Student: The target is the flagellar protein FliJ from Hypericibacter: MSALDQLVRLHRWRLEEERRKMAELQRLAERLTDQIKTLDESLEREAVAVKENKTLEMARAFAAFADLARLRREKLARSQTDVNLRIEQARESVLETYRELEKYEQAHKTREDRKQADIRRRERIREDEIGMDLHRRRR

The starting binder is a nanobody: EVQLVESGGGLVQAGGSLRLFCAASGFTISSYAMAWLRQAPGKRREWVALIDQYGDAAYADSVKDRFTISRDNAKNTVSLQMNSLKPEDTAIYFCARFGDIASGLWGQGTQVTVSS

Backbone model:
């Protein structure tokens, strides 16, 4: 196995690893968005209940619930910001690895094209020799 | 159907402890904030404790540092540990989903009586 073959294989492996890492981060971001949506829906549901039952006890209970929800939402939002930054970093890494792979794949293709051109040239020379021999035998 | 069943009440001396349980059926508590309320004779029902779906809790000022609400999503139960009980804690205690307090979807309640 040539050094060029080894480099292509290494960068293909790196690209797959980076893509898998990015996909994992994207799934995490989606889960965080769903958690924020669920939290917002719960808060809206409880806000409606408070409007329908305006006692001091309900107002105090809602204030406590809203405070817990706000704190939880802040934690989720910070996590979302962190995950989105990591996704951007992963995207940049995938692009760099792809560029490196493309270089080695092009070098490999160029080497293969030269090799196949040499084979066809040698085959053409042999075919011309066979044709010339056949022509002479007629004569 | 949605059902909530409270238990664990009883008679206890002032300074004592009780643990209340709320068993839910017909729904899973994992997605809901759950609450304990209480009603003393001749008084309005009042909020006691709240636990959100993530396990964070809040308490009325009158019970803070004495009561602890907890949830067990695997058993579909909510509990209320009541320590340092006072005669003023005497009431029927009810469990509810927080968003359903206005609709009256709570259990039959469990009586807690604290003697002096």
């Amino acid at each position: 196995m040539s050094a060029l073959d080894q480099l292509v294989r290494l960068h293909r492996w790196r690209l797959e690893e980076e893509r898998r890492k990015m996909a994992e981060l994207q799934r995490l971001a989606e889960r965080l968005t769903d958690q924020i949506k669920t939290l917002d829906e719960s808060l809206e549901r409880e806000a409606v209940a408070v409007k329908e039952n305006k006692t001091l006890e309900m107002a105090r209970a809602f204030a406590a619930f809203a405070d817990l929800a706000r704190l939880r939402r802040e934690k989720l939002a910070r996590s979302q910001t962190d995950v989105n930054l990591r996704i951007e970093q992963a995207r940049e890494s995938v692009l760099e690895t792809y560029r490196e792979l493309e270089k080695y794949e092009q070098a490999h293709k160029t080497r293969e094209d030269r090799k196949q051109a040499d084979i066809r040239r040698r085959e053409r020379i042999r075919e011309d020799e066979i044709g010339m021999d056949l022509h002479r035998r007629r004569r | 159907e949605v059902q909530l069943v409270e238990s664990g009440g009883g008679l206890v001396q002032a300074g004592g402890s009780l643990r209340l349980f709320c068993a839910a059926s017909g729904f899973t508590i994992s997605s809901y904030a759950m609450a304990w309320l209480r009603q003393a004779p001749g008084k309005r029902r009042e909020w006691v404790a709240l636990i959100d779906q993530y396990g964070d809790a809040a308490y009325a000022d009158s019970v803070k540092d004495r009561f602890t609400i907890s949830r067990d999503n695997a058993k579909n139960t909510v509990s209320l540990q009541m320590n340092s009980l006072k005669p003023e804690d005497t009431a029927i205690y009810f469990c509810a989903r927080f968003g359903d307090i206005a609709s009256g979807l709570w259990g039959q309640g469990t009586q807690v009586t604290v003697s002096s």

Where do they meet?

Tutor: On a mostly helical surface. Numbering each chain sequentially, the binder's CDR2 lies by target A64, F65, L68 and R72, and its CDR3 by target E46, N53, M58 and F62. Every structure and binding effect here is computed, not measured.

Student: What is your estimate for changing the binder's L to V at position 50, G to A at position 99 and A to P at position 102?

Tutor: Weaker binding, by this estimate. L50 rests on target A64 and F65, G99's backbone hydrogen-bonds to target E46, and A102 touches target N53. The mutant has no reliable pose, so the culprit is unclear.

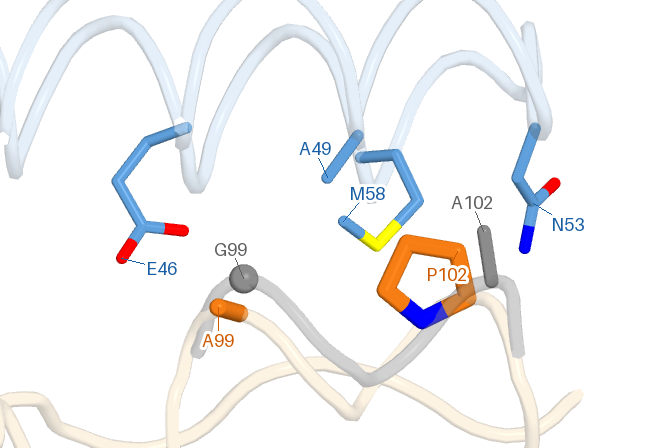
G to A at position 99 and A to P at position 102 near target E46 and N53, with old side chains gray, new ones orange and target residues blue. Each close-up shows one of several predicted models, with close polar atoms joined by dashes; the text goes by what most predictions agree on, which may be fewer bonds.

Student: Should D to L at position 56 go into affinity maturation?

Tutor: No; it is predicted to undermine binding. D56 in CDR2 forms a salt bridge with target R72. Leucine cannot, which may explain why no convincing pose emerges.

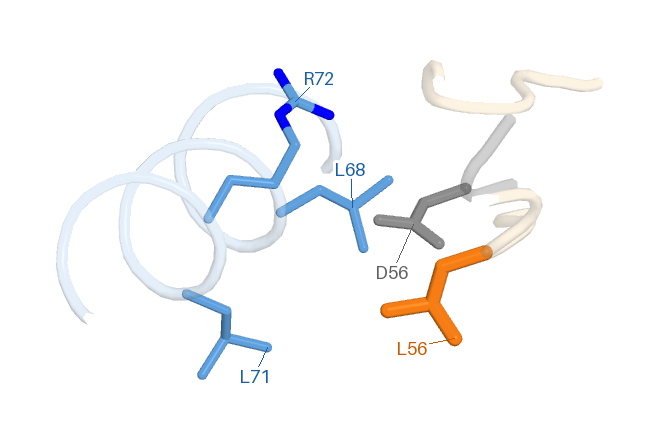
D to L at position 56, near target L68 and R72.

Student: True or false: Y to H at position 32, L to I at position 50 and F to Y at position 98 weaken binding.

Tutor: True, as predicted. Y32 only grazes target R45, while F98 nestles against target E46, A61, F62 and F65. A hydroxyl may suit that largely nonpolar patch poorly, but the pose is uncertain and the changes inseparable.

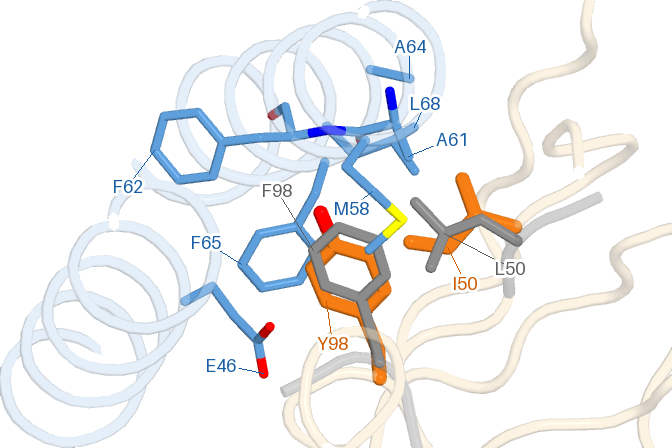
L to I at position 50 and F to Y at position 98, near target A61, F62 and F65.

Student: How would you rate Y to L at position 54, A to V at position 58 and G to Q at position 99?

Tutor: Much weaker, by this estimate. Y54 leans on target R72 and A58 on target L68. Losing the ring against arginine could matter, but no dependable pose shows it.

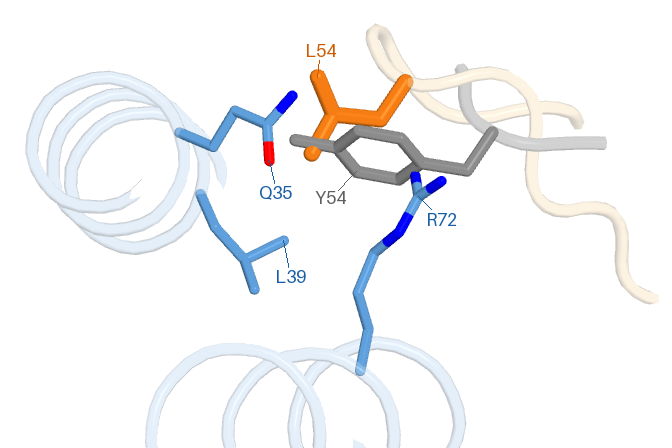
Y to L at position 54, near target L39 and R72.

Student: Is G to N at position 99 worth including alone?

Tutor: Optional; predicted binding is about the same. The hydrogen bond to target E46 survives, presumably because it uses the backbone. We keep glycine.

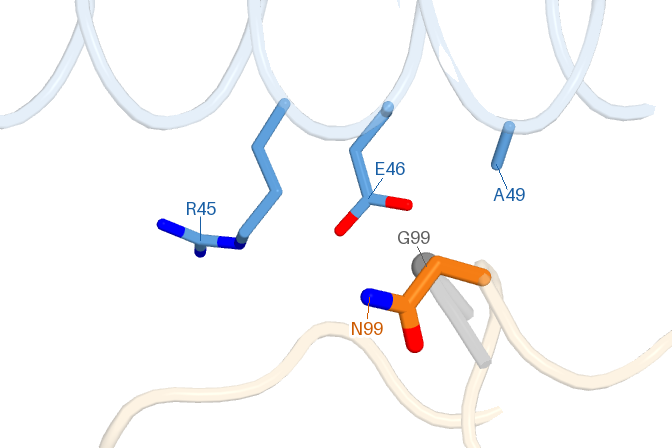
G to N at position 99, near target R45 and E46.

Student: True or false: L to H at position 50, Y to F at position 54 and D to P at position 56 weaken binding.

Tutor: True, and greatly, in the prediction. The pose is unresolved, but histidine brings polarity beside target F65, and proline cannot form the salt bridge to target R72. Either could contribute.

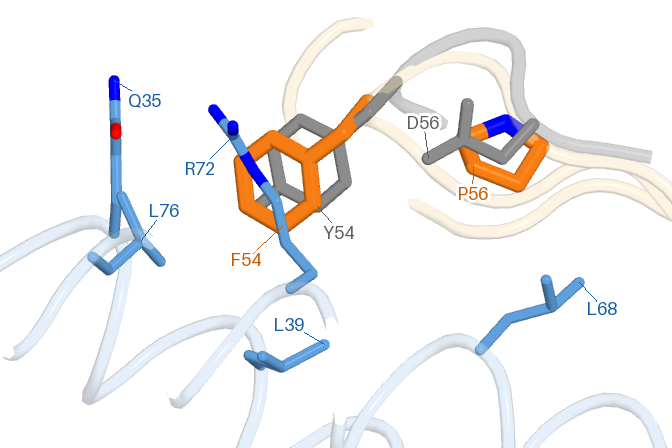
Y to F at position 54 and D to P at position 56, near target L68 and R72.

Student: What do you expect from just L to F at position 50?

Tutor: Weaker binding, by this estimate, with no trustworthy pose. Both residues are hydrophobic, so leucine's fit against target A64 and F65 probably depends on shape too.

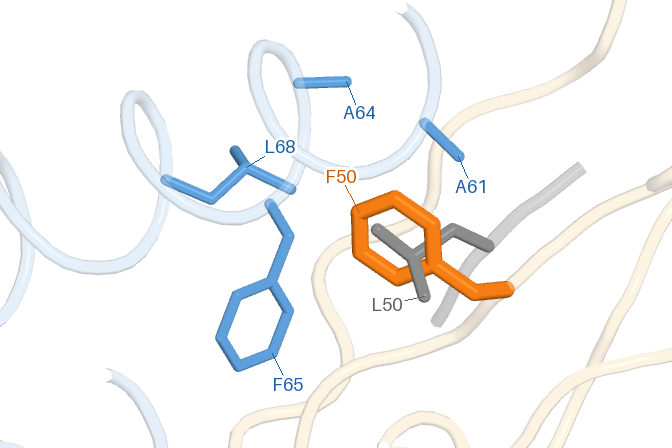
L to F at position 50, near target A64 and F65.

Student: Should we adopt D to N at position 56?

Tutor: No; modelled binding falls, and the pose is doubtful. Asparagine is about aspartate's size but neutral. With the leucine result, that suggests the charge facing target R72 matters.

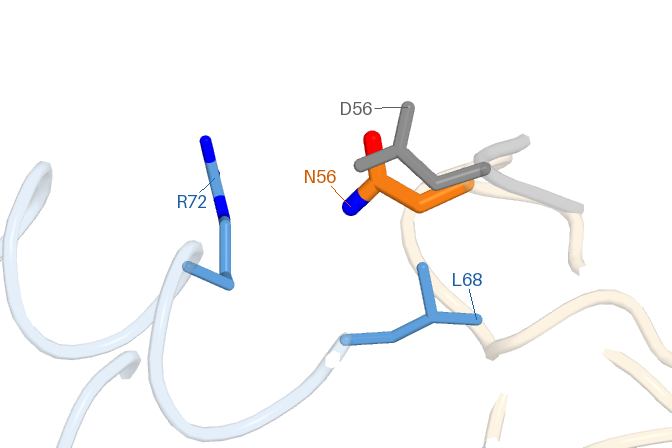
D to N at position 56, near target L68 and R72.

Student: True or false: A to G at position 102 weakens binding.

Tutor: False; predicted binding strengthens, making this the working design. Alanine sits against target N53, whereas glycine merely brushes N53 and M58. Binder Y54 also gains contact with target L39. The complex may settle differently, though the local contacts don't explain the gain.

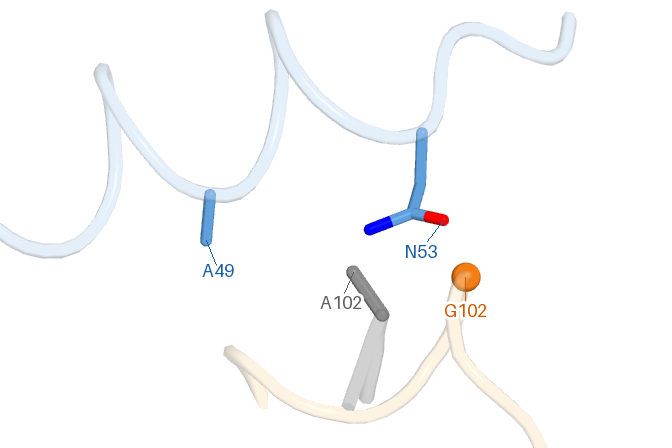
A to G at position 102, near target A49 and N53.

Student: What is your estimate for L to D at position 50, G to M at position 99 and G to S at position 102?

Tutor: Far weaker than the working design, by this estimate. L50 now touches target A61, A64 and F65, where burying a charge is likely costly. Without a credible pose, I can't apportion blame.

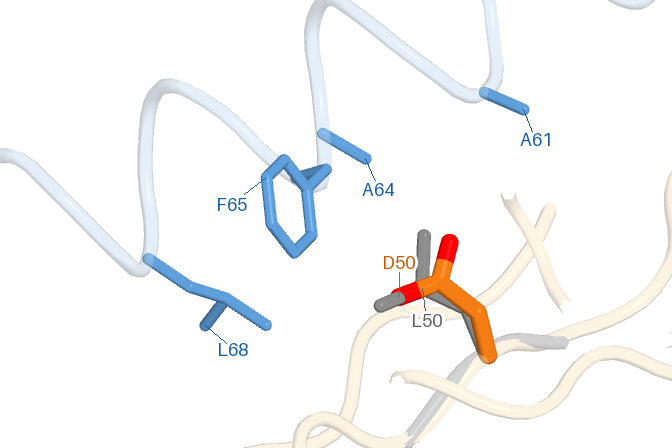
L to D at position 50, overlaid on the earlier pose near target A61, A64 and F65.

Student: Should L to R at position 50, Y to K at position 54 and S to T at position 103 go in?

Tutor: No; predicted binding drops sharply, with no clear pose. S103 hardly reaches target N53. The other changes put positive charges by the nonpolar patch and by target R72, both plausibly unfavorable.

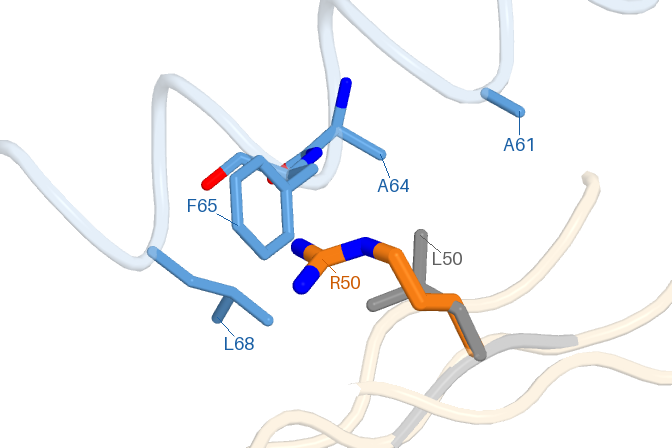
L to R at position 50, overlaid on the earlier pose near target A64 and F65.

Student: True or false: D to I at position 52, G to F at position 102 and S to F at position 103 weaken binding.

Tutor: False; binding is predicted to strengthen, and all three enter the working design. The old residues make only glancing contact. Now I52 presses on target F65, L68 and R72, F102 on target A49, V50, M58 and F62, and F103 on target A49 and E52. Binder L50 also reaches target L68, and W47 target E57. Covering more nonpolar surface probably helps, although the binder's framework E46 comes near the like-charged target E57.

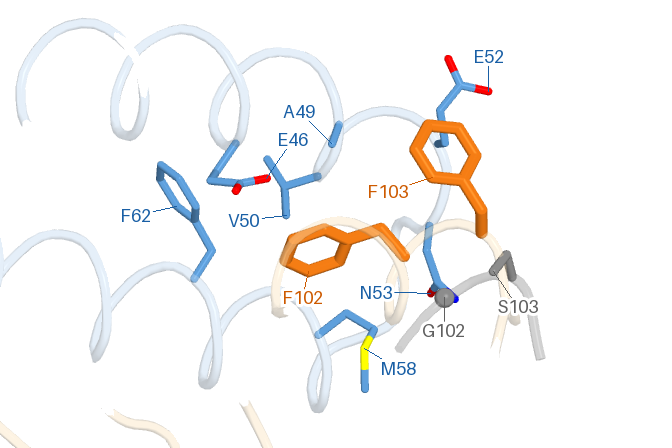
G to F at position 102 and S to F at position 103, near target A49, V50, M58 and F62.

Student: How do you rate L to I at position 50, A to Y at position 58 and G to R at position 99?

Tutor: Much weaker, by this estimate. I50 trades target A64, F65 and L68 for A61, while R99 loses the bond to target E46 and approaches positive target R45. Y58 adds contact with target A64, which binder W47 leaves while gaining a hydrogen bond to target E57. Lost packing and repulsion may outweigh those gains.

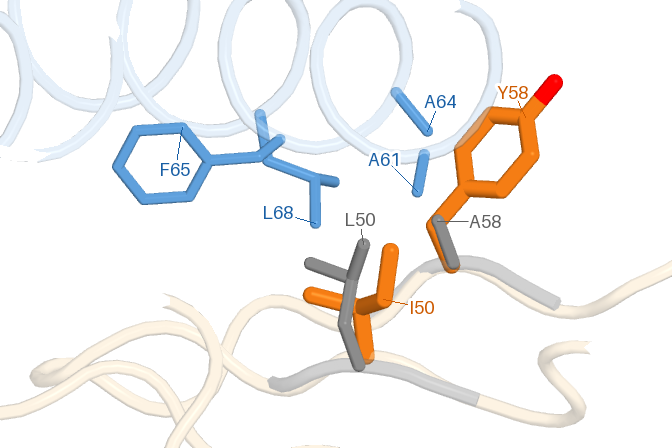
L to I at position 50 and A to Y at position 58, near target A61, A64, F65 and L68.

Student: Do L to F at position 50, A to V at position 58 and G to M at position 99 belong in the design?

Tutor: No; computed binding is far weaker, and no firm pose appears. F50 already hurts alone in the starting design, so it is a suspect, but the others may contribute.

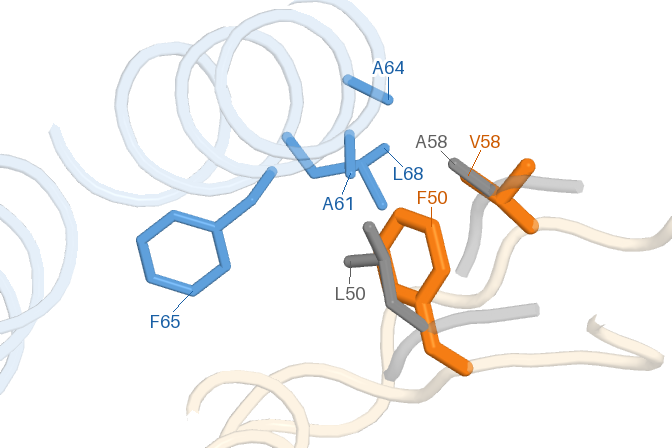
L to F at position 50 and A to V at position 58, near target F65 and L68.

Student: True or false: F to G at position 102 weakens binding.

Tutor: True, in the prediction. Glycine gains a backbone hydrogen bond to target N53 but gives up target A49, V50, M58 and F62, and binder F103 loses target A49. This isolates F102's contribution, probably nonpolar packing, so it stays.

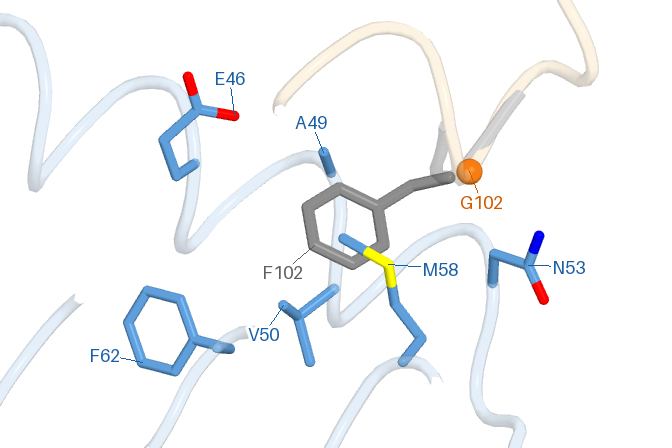
F to G at position 102, near target V50, N53, M58 and F62.

Student: What do you expect from S to T at position 31?

Tutor: Binding is preserved, by this estimate. In CDR1, serine skims target T38, S42 and R45. Threonine settles on T38, and binder Y32 on R45, without evident benefit. We keep serine.

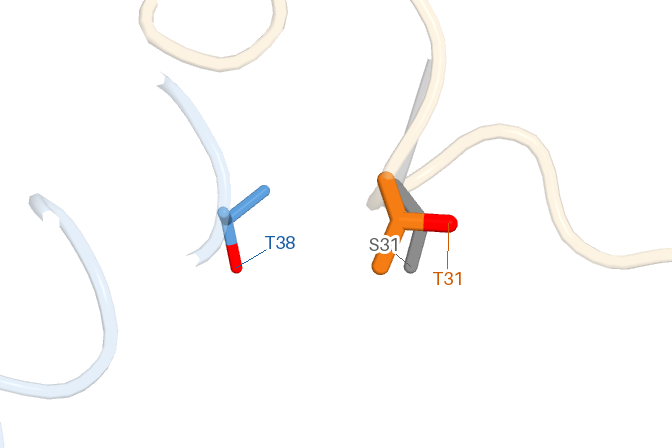
S to T at position 31, near target T38.

Student: Should we take A to T at position 58, G to S at position 99 and F to W at position 102?

Tutor: No; predicted binding declines. W102 keeps phenylalanine's contacts and hydrogen-bonds to target E46 and N53, and T58 adds target A64. But S99 loses the backbone bond to target E46, and binder Q53, D56 and F103 lose packing on target T38, L68 and A49, respectively. Those losses may dominate; tryptophan itself isn't isolated.

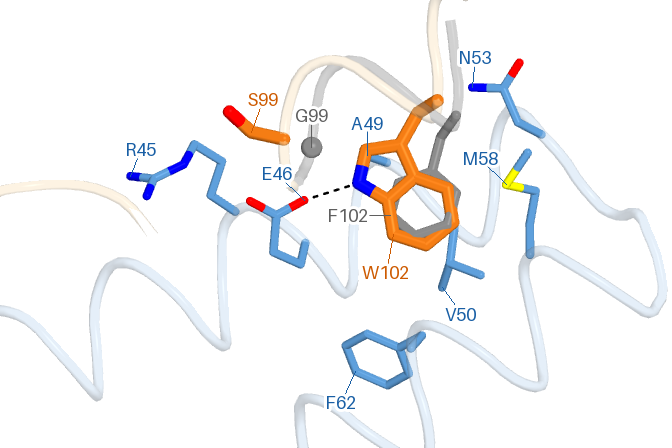
G to S at position 99 and F to W at position 102, near target E46, N53 and F62.

Student: Which design comes out best?

Tutor: The one with I52, F102 and F103, predicted to bind far better than the start, with a moderately confident interface: EVQLVESGGGLVQAGGSLRLFCAASGFTISSYAMAWLRQAPGKRREWVALIIQYGDAAYADSVKDRFTISRDNAKNTVSLQMNSLKPEDTAIYFCARFGDIFFGLWGQGTQVTVSS

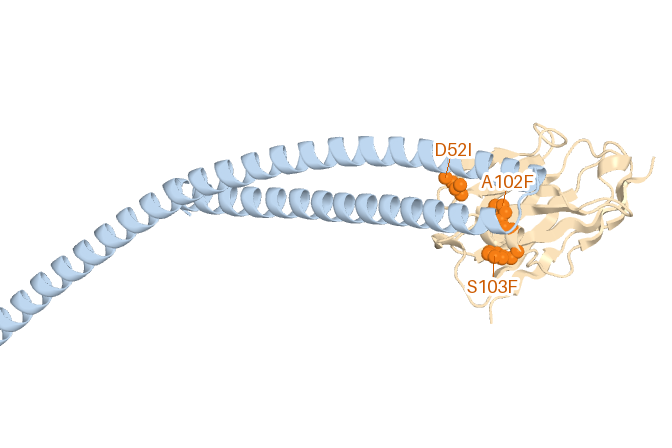
The final complex, target pale blue and binder pale orange, with changed side chains as orange spheres.

Student: What does this target want from a binder?

Tutor: The predictions favor hydrophobic coverage with polar anchors. Binder L50 and F98 cover the patch around target F65, and F102 covers target V50, M58 and F62. I52 and F103 extend that packing, though neither is tested alone. Target R72 favors a negative charge at position 56, with Y54 alongside, and target E46 takes a backbone bond from position 99, where glycine or asparagine serves.

They argue against neutralizing D56, stripping the ring from position 102 or putting phenylalanine at position 50. Less certainly, since the evidence comes from combined changes, avoid other replacements of L50, especially charged ones, and positive charges facing target R45 or R72.